# Designing a minibinder for Coxiella burnetii Mip

Our target was the peptidyl-prolyl cis-trans isomerase Mip from Coxiella burnetii.

Target sequence: ATPLKTEQDKLSYSMGVMTGKAFRKHDIKIDPQTFSMGLSDAYLGKETQMTEAEMRQTLQQFEKQSLQKMQHKMKQTAQQNAEKSRAFLTANKNKPGVKTLANGLQYKVLQAGQGQSPTLNDEVTVNYEGRLINGTVFDSSYKRGQPATFPLKSVIKGWQEALTRMKPGAIWEIYVPPQLAYGEQGAPGVIGPNEALIFKVNLISVKKK

Starting binder sequence: MSRRKRERLEREFEEYVERMRRIPAKYDLEEMQKDVRLLLRILRELTEDDDYAQDVVSFLEEVYEKNKNNPDMLPSLFRFIKRYIEFALE

Here is the predicted structure of the unmutated complex.
Amino acid sequence: ATPLKTEQDKLSYSMGVMTGKAFRKHDIKIDPQTFSMGLSDAYLGKETQMTEAEMRQTLQQFEKQSLQKMQHKMKQTAQQNAEKSRAFLTANKNKPGVKTLANGLQYKVLQAGQGQSPTLNDEVTVNYEGRLINGTVFDSSYKRGQPATFPLKSVIKGWQEALTRMKPGAIWEIYVPPQLAYGEQGAPGVIGPNEALIFKVNLISVKKK
Amino acid sequence: MSRRKRERLEREFEEYVERMRRIPAKYDLEEMQKDVRLLLRILRELTEDDDYAQDVVSFLEEVYEKNKNNPDMLPSLFRFIKRYIEFALE
């Protein structure tokens, strides 16, 4: 057939493939044949089959519906994650060496430290790795090649609870319930709603304030 | 929109995404509001030549203003805008 013989054919097809992949990647459902009609009408300068006002209204309604769908999906995800987090923490509290605080933080001492624990007004320097309960690593000071320093006031409550009980040199594995981490809102782009988090934390040093 | 401006906006978005990896830092409503405002500005500039997209940005800004203190809605709005920017950069 005539498609893909000329450089113009190859360019046109390539652009179509890129566009189609983007729609699929972003879960944008369109009818390719009808989409091509609009493309052809606009490209060839033909009178469109909808007014500008009608097209704007259609596109705006689509985006409004897409936002509503996102909100609904996030509520479903939050419920599913809450159940998974609860199940994980319930099972984990019974594992050897795991201790559970009244607020729900769980931890296991891998290496005891020596000296004085930090207070909330202090800064800590740590090496750490954070992962989701499914094993996905979302952050690691080791991958960045150097320890990280945080004011304790600025970190999630689960870290505050753990680190104020740790001594320099300690290594703990901590299991942070969502309410002591990022809760139902999550940390968009990194942590989903109602995710329990697992950290391995090595307290290297404390800077007293 | 010039190629230089598009590249600046893409770099600004990429720098923001890298900054979001500030776990274990707290992430409260005020910080999320700042992030949403930043993303809306990026999206408006990125789509400045697209009248339909500009209407959508205006809609999203209205949703933000009505819901900026609503912790149930704001995270979904954040995720929606970020995805829209990602699509626009493709």
């Amino acid at each position: 057939a005539t498609p893909l013989k000329t450089e113009q054919d190859k360019l046109s097809y390539s652009m179509g493939v890129m566009t189609g992949k983007a729609f699929r990647k972003h879960d944008i459902k369109i009818d390719p044949q009808t989409f091509s009609m609009g493309l052809s009408d606009a490209y060839l300068g033909k009178e469109t089959q909808m007014t500008e006002a009608e097209m704007r209204q259609t596109l705006q309604q689509f985006e409004k519906q897409s936002l509503q769908k996102m909100q609904h999906k996030m509520k479903q995800t939050a419920q599913q994650n809450a159940e998974k987090s609860r199940a994980f923490l319930t099972a984990n509290k019974n594992k050897p060496g795991v201790k559970t605080l009244a607020n729900g933080l769980q931890y296991k001492v891998l290496q005891a430290g020596q000296g004085q624990s930090p207070t909330l007004n202090d800064e800590v320097t740590v090496n750490y790795e954070g992962r989701l309960i499914n094993g996905t690593v979302f952050d690691s000071s080791y991958k960045r090649g150097q320890p990280a320093t945080f004011p304790l006031k600025s970190v999630i409550k689960g870290w505050q609870e753990a680190l104020t009980r740790m001594k320099p040199g300690a290594i703990w594995e901590i299991y942070v319930p969502p309410q002591l981490a990022y809760g139902e809102q999550g940390a968009p782009g990194v942590i989903g709603p109602n995710e329990a988090l697992i950290f391995k934390v090595n307290l290297i040093s404390v800077k007293k304030k | 929109m010039s190629r230089r401006k598009r590249e600046r906006l893409e770099r600004e978005f990429e720098e923001y995404v890298e900054r979001m990896r500030r776990i274990p830092a707290k992430y409260d409503l005020e910080e999320m509001q700042k992030d949403v405002r930043l993303l809306l500005r990026i999206l408006r500039e990125l789509t400045e030549d697209d009248d339909y997209a500009q209407d959508v940005v205006s809609f999203l800004e209205e949703v933000y203003e009505k819901n900026k203190n609503n912790p149930d809605m704001l995270p979904s709005l954040f995720r929606f805008i970020k995805r829209y920017i990602e699509f626009a950069l493709e």

Every structure and outcome here was computed rather than measured, so take each as a plausible but untested prediction.

## Step 1: R21K

We began with R21K: no predicted change in binding. In the binder's first helix, arginine only grazed target F138 and D139. Lysine kept the positive charge and stayed just as peripheral, which probably explains the tie. The starting design remained the running best.

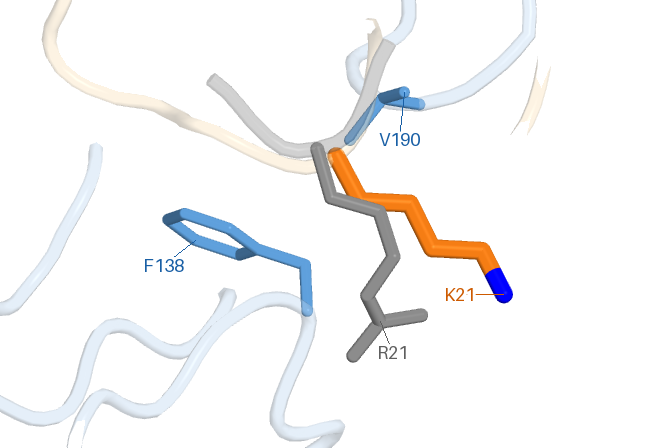
R21K beside target F138 and V190, with the old side chain in gray, the new one in orange and target residues in blue. Only one of the repeated predictions is pictured each time, with dashes for its possible hydrogen bonds; the description keeps to bonds found in a majority of the models.

## Step 2: I23Y

For the I23Y variant, the modelled interface bound no differently. This binder loop isoleucine nestled among target F138, Y182, V190, I191 and F199. Tyrosine lay against F138, D139 and I191 and hydrogen-bonded to the target's P188 backbone, while its own backbone switched partners from target Y128 to D139. Polar contacts may have offset lost hydrophobic ones. We kept isoleucine.

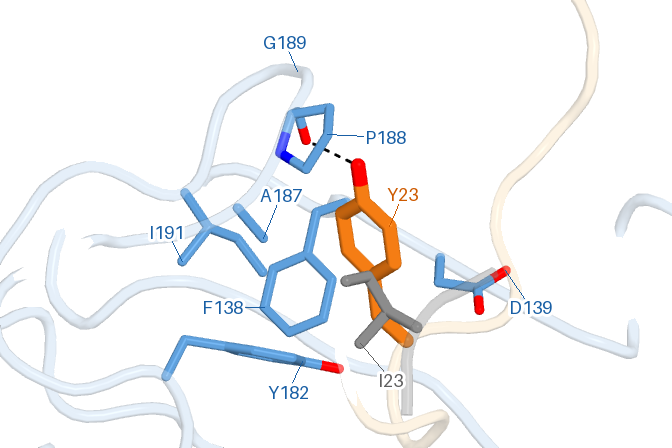
I23Y among target F138, D139, Y182, P188 and I191.

## Step 3: S76V

The S76V variant was predicted to bind slightly more strongly. On the binder's fourth helix, serine had rested against target Q71 alone, whereas valine also reached M70 and M74. A small hydrophobic side chain plausibly suited those methionines better than a hydroxyl did. This became the running best.

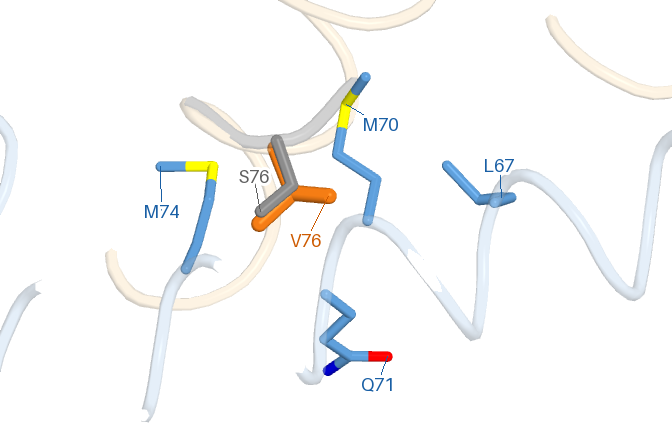
S76V facing target L67, M70, Q71 and M74.

## Step 4: D72F

D72F left predicted affinity level. The aspartate, early in the binder's fourth helix, had sat near another negative charge, target E184. Phenylalanine removed that pairing and leaned against the glutamate, but easing the repulsion was apparently not enough, and the swap was set aside.

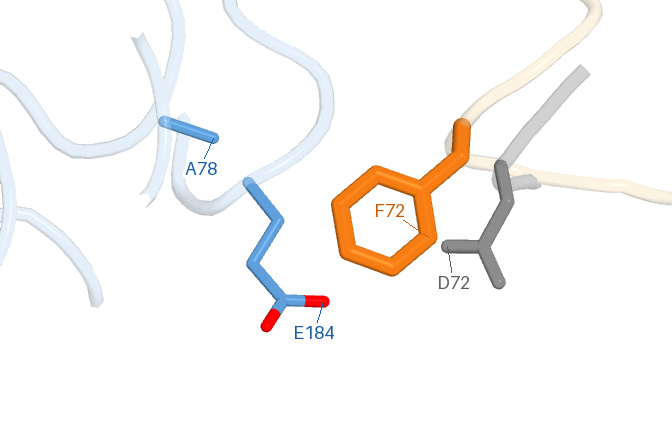
D72F near target A78 and E184.

## Step 5: K26A/P71K/F78L

The computed verdict on K26A/P71K/F78L was unchanged binding. In the binder's loop, alanine kept the backbone hydrogen bond with target S154, but lost lysine's bond to the K153 backbone and its packing against S154 and V155. On the binder's fourth helix, K71 hydrogen-bonded to target Q185, which proline had only brushed, and L78 took over phenylalanine's contact with target P188. Gains and losses may have cancelled; the running best stood.

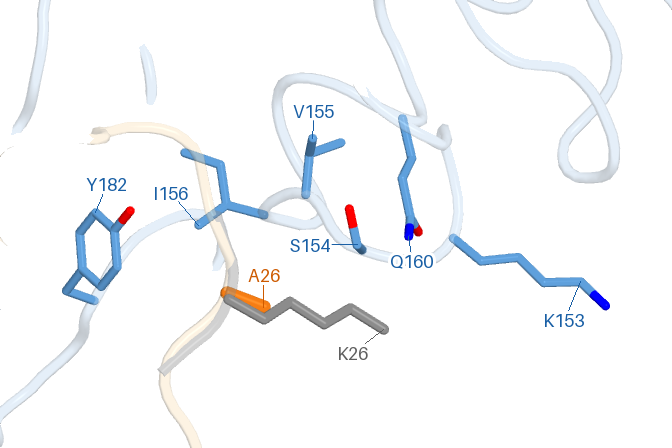
K26A beside target K153, S154, V155 and I156.

## Step 6: A25R/K26P/Y27F/R83S

Next came A25R/K26P/Y27F/R83S: a worse binder, by prediction. In the binder's loop, R25 preserved the backbone bond to target Y182, but P26 lost the bonds to target K153 and S154. Binder F27 lay against target Q185 instead of Y182 and P188, and S83, on the fourth helix, gave up target M70. Binder P24 also lost its bond to Y182.

Proline has no backbone amide hydrogen to donate, so a disrupted loop is a reasonable suspect, although no swap was isolated. We kept none.

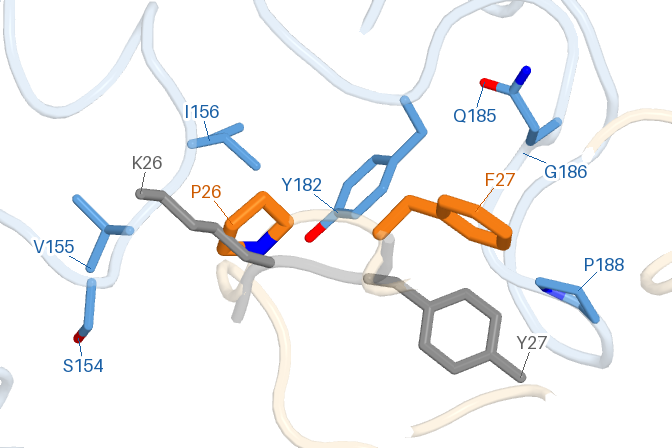
K26P/Y27F with target S154, V155, Y182, Q185 and P188.

## Step 7: P75G

The P75G variant was expected to bind about as strongly as the running best. Proline, in the binder's fourth helix, had pressed against target Q185; glycine, with no side chain, merely skimmed P188. That suggested the proline contact was dispensable, but the running best stayed as it was.

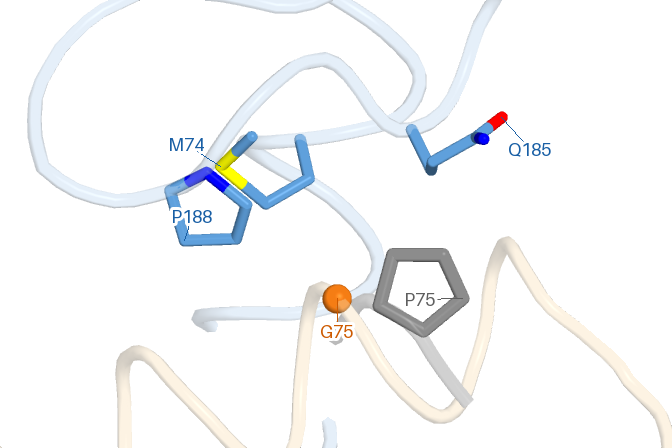
P75G near target M74, Q185 and P188.

## Step 8: V56N/D72F/P75G

V56N/D72F/P75G brought a gain in predicted affinity. On the binder's third helix, N56 sat against target E63, as valine had. Binder F72 replaced the aspartate near target E184 and now reached M74 and K75 as well, while binder G75 made only glancing contact with target M74 and Q185.

Remember that D72F and P75G had each tied on this same background. Perhaps removing the proline let the ring settle against the target's helix, but V56N was never tried alone, so the credit belongs to the set. It became the running best, with S76V retained.

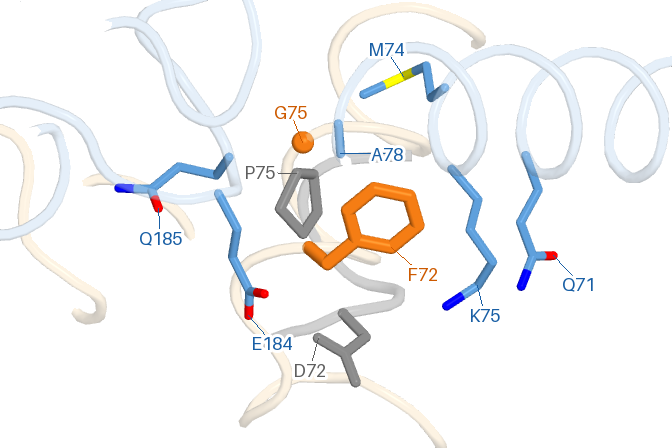
D72F/P75G with target M74, K75, E184 and Q185.

## Step 9: E90D

For E90D, the predicted verdict was unchanged binding. The binder's last residue kept its salt bridge to target K25 and traded contact with target A22 for a hydrogen bond to H26. Either length of acid seemed able to reach the lysine, and glutamate stayed in the running best.

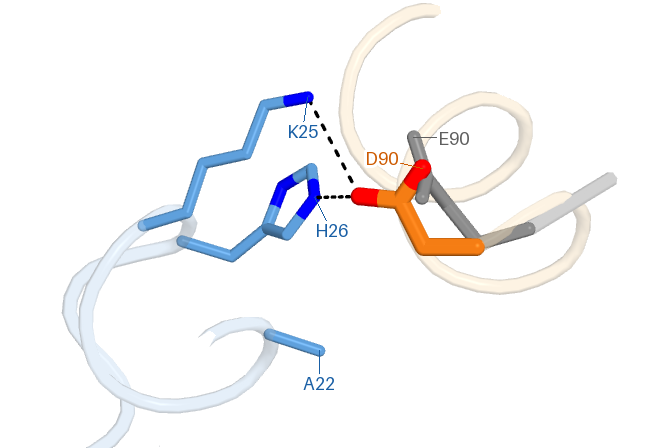
E90D beside target A22, K25 and H26.

## Step 10: K26A/D51E/F78L/E90D

Then K26A/D51E/F78L/E90D: a slightly better binder, as modelled. On the binder's third helix, E51 kept the salt bridge to target R56 and added packing against it, despite lying near the like-charged target E52. Binder A26 held the backbone bond to target S154 while shedding contacts with K153 and I156. Binder L78 still met target P188, and D90 engaged target K25 and H26.

The longer acid at 51 may have helped, since the other swaps had appeared in ties, but it was not isolated. All four entered the running best.

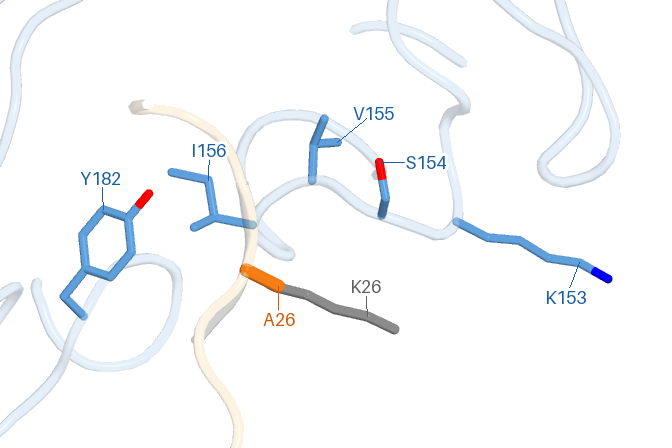
K26A with target K153, S154, V155, I156 and Y182.

## Step 11: M20V/A25R/N56L/F80H

For M20V/A25R/N56L/F80H, the computed interface bound slightly worse. Binder V20, in the first helix, settled against target P188, while binder R25 and L56 preserved their predecessors' contacts with target Y182 and E63. On the fourth helix, binder F80 had spanned target E63, S66, L67 and M70; the smaller, more polar histidine held only S66 and L67. That thinner coverage might have contributed, though the swaps could not be separated. None was carried forward.

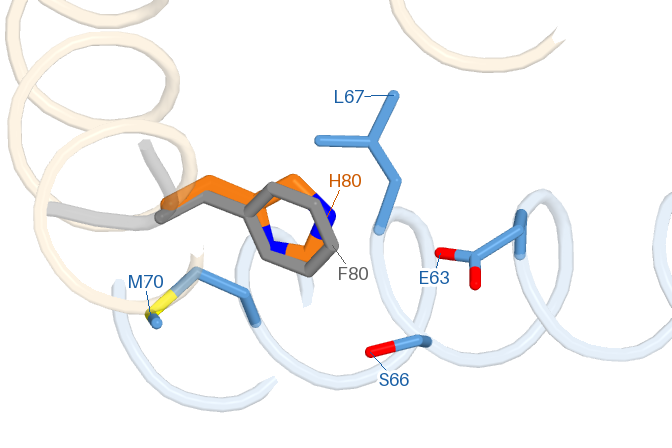
F80H facing target E63, S66, L67 and M70.

## Step 12: P24L

The P24L variant was predicted to bind slightly less strongly. This binder loop proline occupied a pocket lined by target F150, V155, I156 and W159. Leucine kept the backbone bond to I156 and reached Y128 and F199, but lost the packing against V155 and I156 and its backbone bond to Y182. Proline's rigid ring may have shaped the loop better for this pocket, and we kept it.

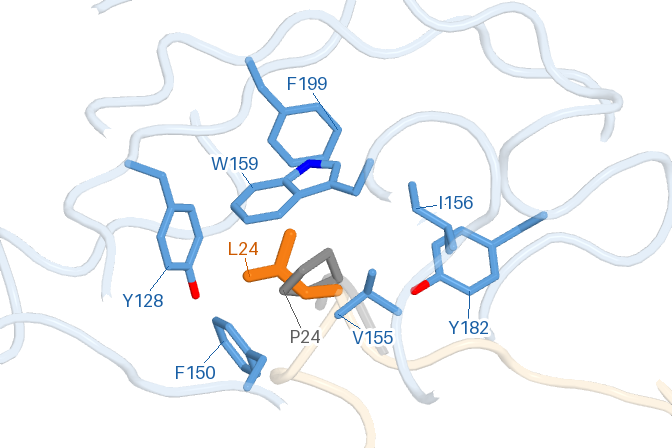
P24L among target Y128, F150, V155, I156, W159, Y182 and F199.

## Step 13: N56S/F59Y/Y84R/F87M

N56S/F59Y/Y84R/F87M came out even in predicted affinity. Much of the change centred on target E63: from the binder's third helix, S56 hydrogen-bonded to it and Y59 leaned on it, while R84, from the fourth, formed a salt bridge. Binder M87 kept target H26 and I28 but lost phenylalanine's contacts with A22 and F23. New polar bonds may have balanced lost packing. The running best held.

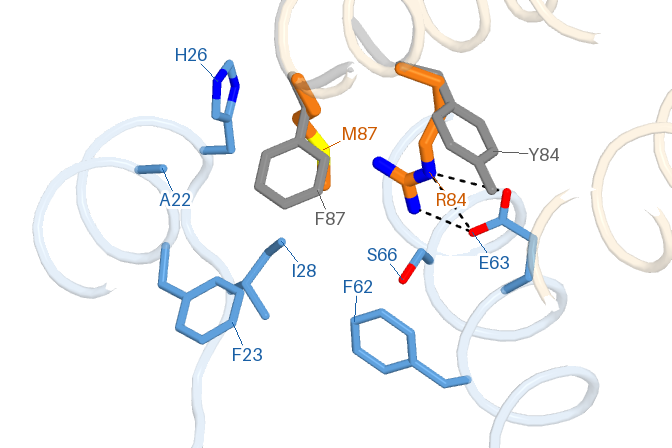
Y84R/F87M with target A22, F23, H26, I28 and E63.

## Step 14: Y52F

The modelled verdict on Y52F was unchanged binding. Removing this hydroxyl from the binder's third helix cost a hydrogen bond to target E52, but the ring stayed against target R56 and L59 and picked up M55. The hydroxyl therefore looked optional, though tyrosine remained.

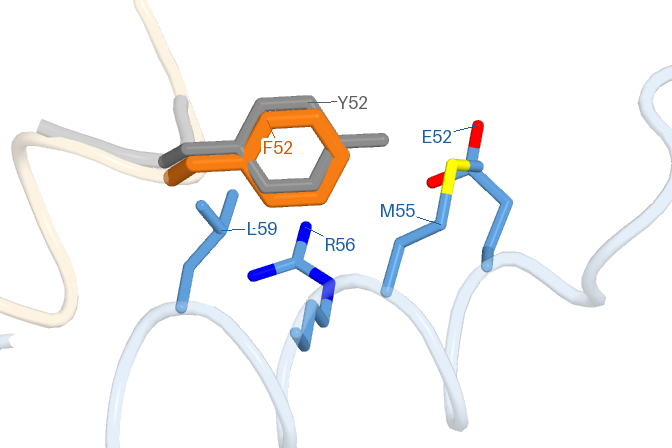
Y52F beside target E52, M55, R56 and L59.

## Step 15: N56R

On to N56R: no computed change in binding. Arginine, on the binder's third helix, kept asparagine's contact with target E63 and added a salt bridge to it. Charged groups must shed water to pair, which may be why an attractive-looking bridge earned nothing. We stayed with asparagine.

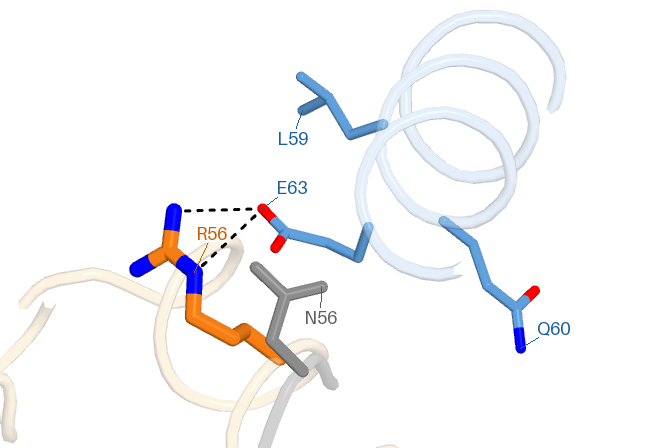
Binder N56R near target L59, Q60 and E63.

## Step 16: S58D/F59Y/F80H

For S58D/F59Y/F80H, the predicted interface bound no differently. Position 58, on the binder's third helix, had no lasting target contact before or after. Binder Y59 added target E63 to its contacts with K64 and L67. Binder H80 again lost target M70, but this time hydrogen-bonded to E63. Histidine was thus tolerated in this company, a reason not to blame it alone for step 11. The running best was retained.

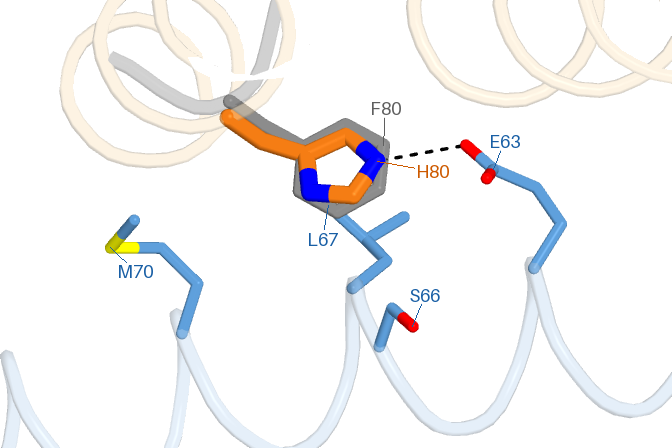
F80H with target E63, S66, L67 and M70.

## Step 17: R79M

The R79M variant was expected to bind about as strongly. From the binder's fourth helix, arginine had lain against target M74 and P188 and hydrogen-bonded to the backbones of Q185 and I191. Methionine lost those bonds, kept the packing and added G189. A long, flexible side chain may have been sufficient here. Arginine stayed.

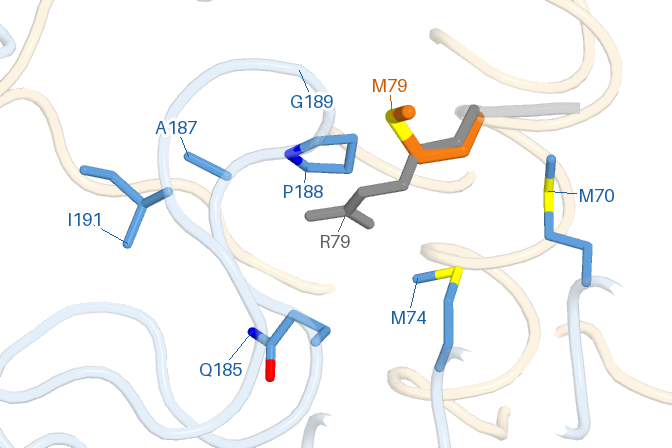
R79M among target M74, Q185, P188, G189 and I191.

## Step 18: P71E

P71E gave parity in predicted affinity. At the start of the binder's fourth helix, proline and glutamate alike only brushed target Q185, so the position probably had little influence on the interface. The swap was not kept.

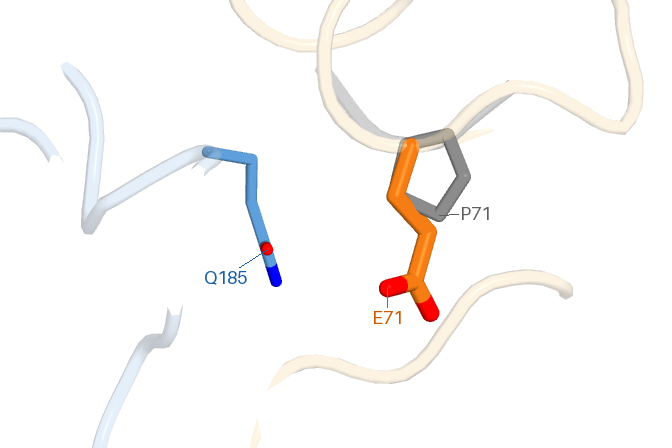
P71E near target Q185.

## What this target wants from a binder

The overall best was the design from step 10, carrying K26A/D51E/V56N/D72F/P75G/S76V/F78L/E90D. It was predicted to bind far better than the start, with a confidently modelled interface.

Final binder sequence: MSRRKRERLEREFEEYVERMRRIPAAYDLEEMQKDVRLLLRILRELTEDDEYAQDNVSFLEEVYEKNKNNPFMLGVLLRFIKRYIEFALD

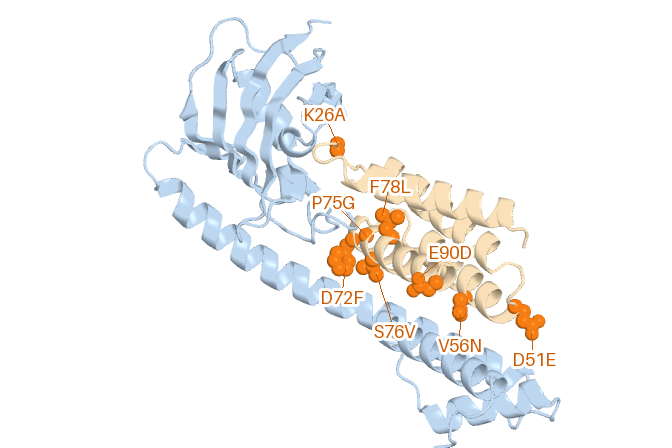
The whole final complex, with the target in pale blue, the binder in pale orange and side chains that differ from the start as orange spheres.

So what did the predictions favor? First, a binder loop that filled the target's hydrophobic pocket, with a bulky side chain at 23 and proline at 24, and whose backbone hydrogen-bonded to target Y128, S154, I156 and Y182. Alanine sufficed at binder position 26, and Y27 covered target Y182 and P188.

Second, they favored a largely hydrophobic face on the binder's fourth helix. Valine at 76, against target M70 and M74, was the only swap to help by itself, and only slightly. Phenylalanine at 72 featured in a gain only alongside G75 and N56. Binder F59 and F80 covered target L67, and F87 reached the patch around target F23.

Third, the favored design placed acids at binder positions 51 and 55 opposite target R56, and at 90 opposite target K25. Extra polar bonds to target E63 brought no predicted gain.

As for what to avoid, the predictions argued mildly against leucine at binder position 24, and more plainly against the set that put proline at 26 and lost loop hydrogen bonds. A25R appeared in both losing combinations, so it deserves caution, although it was never tried alone and its own contacts did not explain either loss.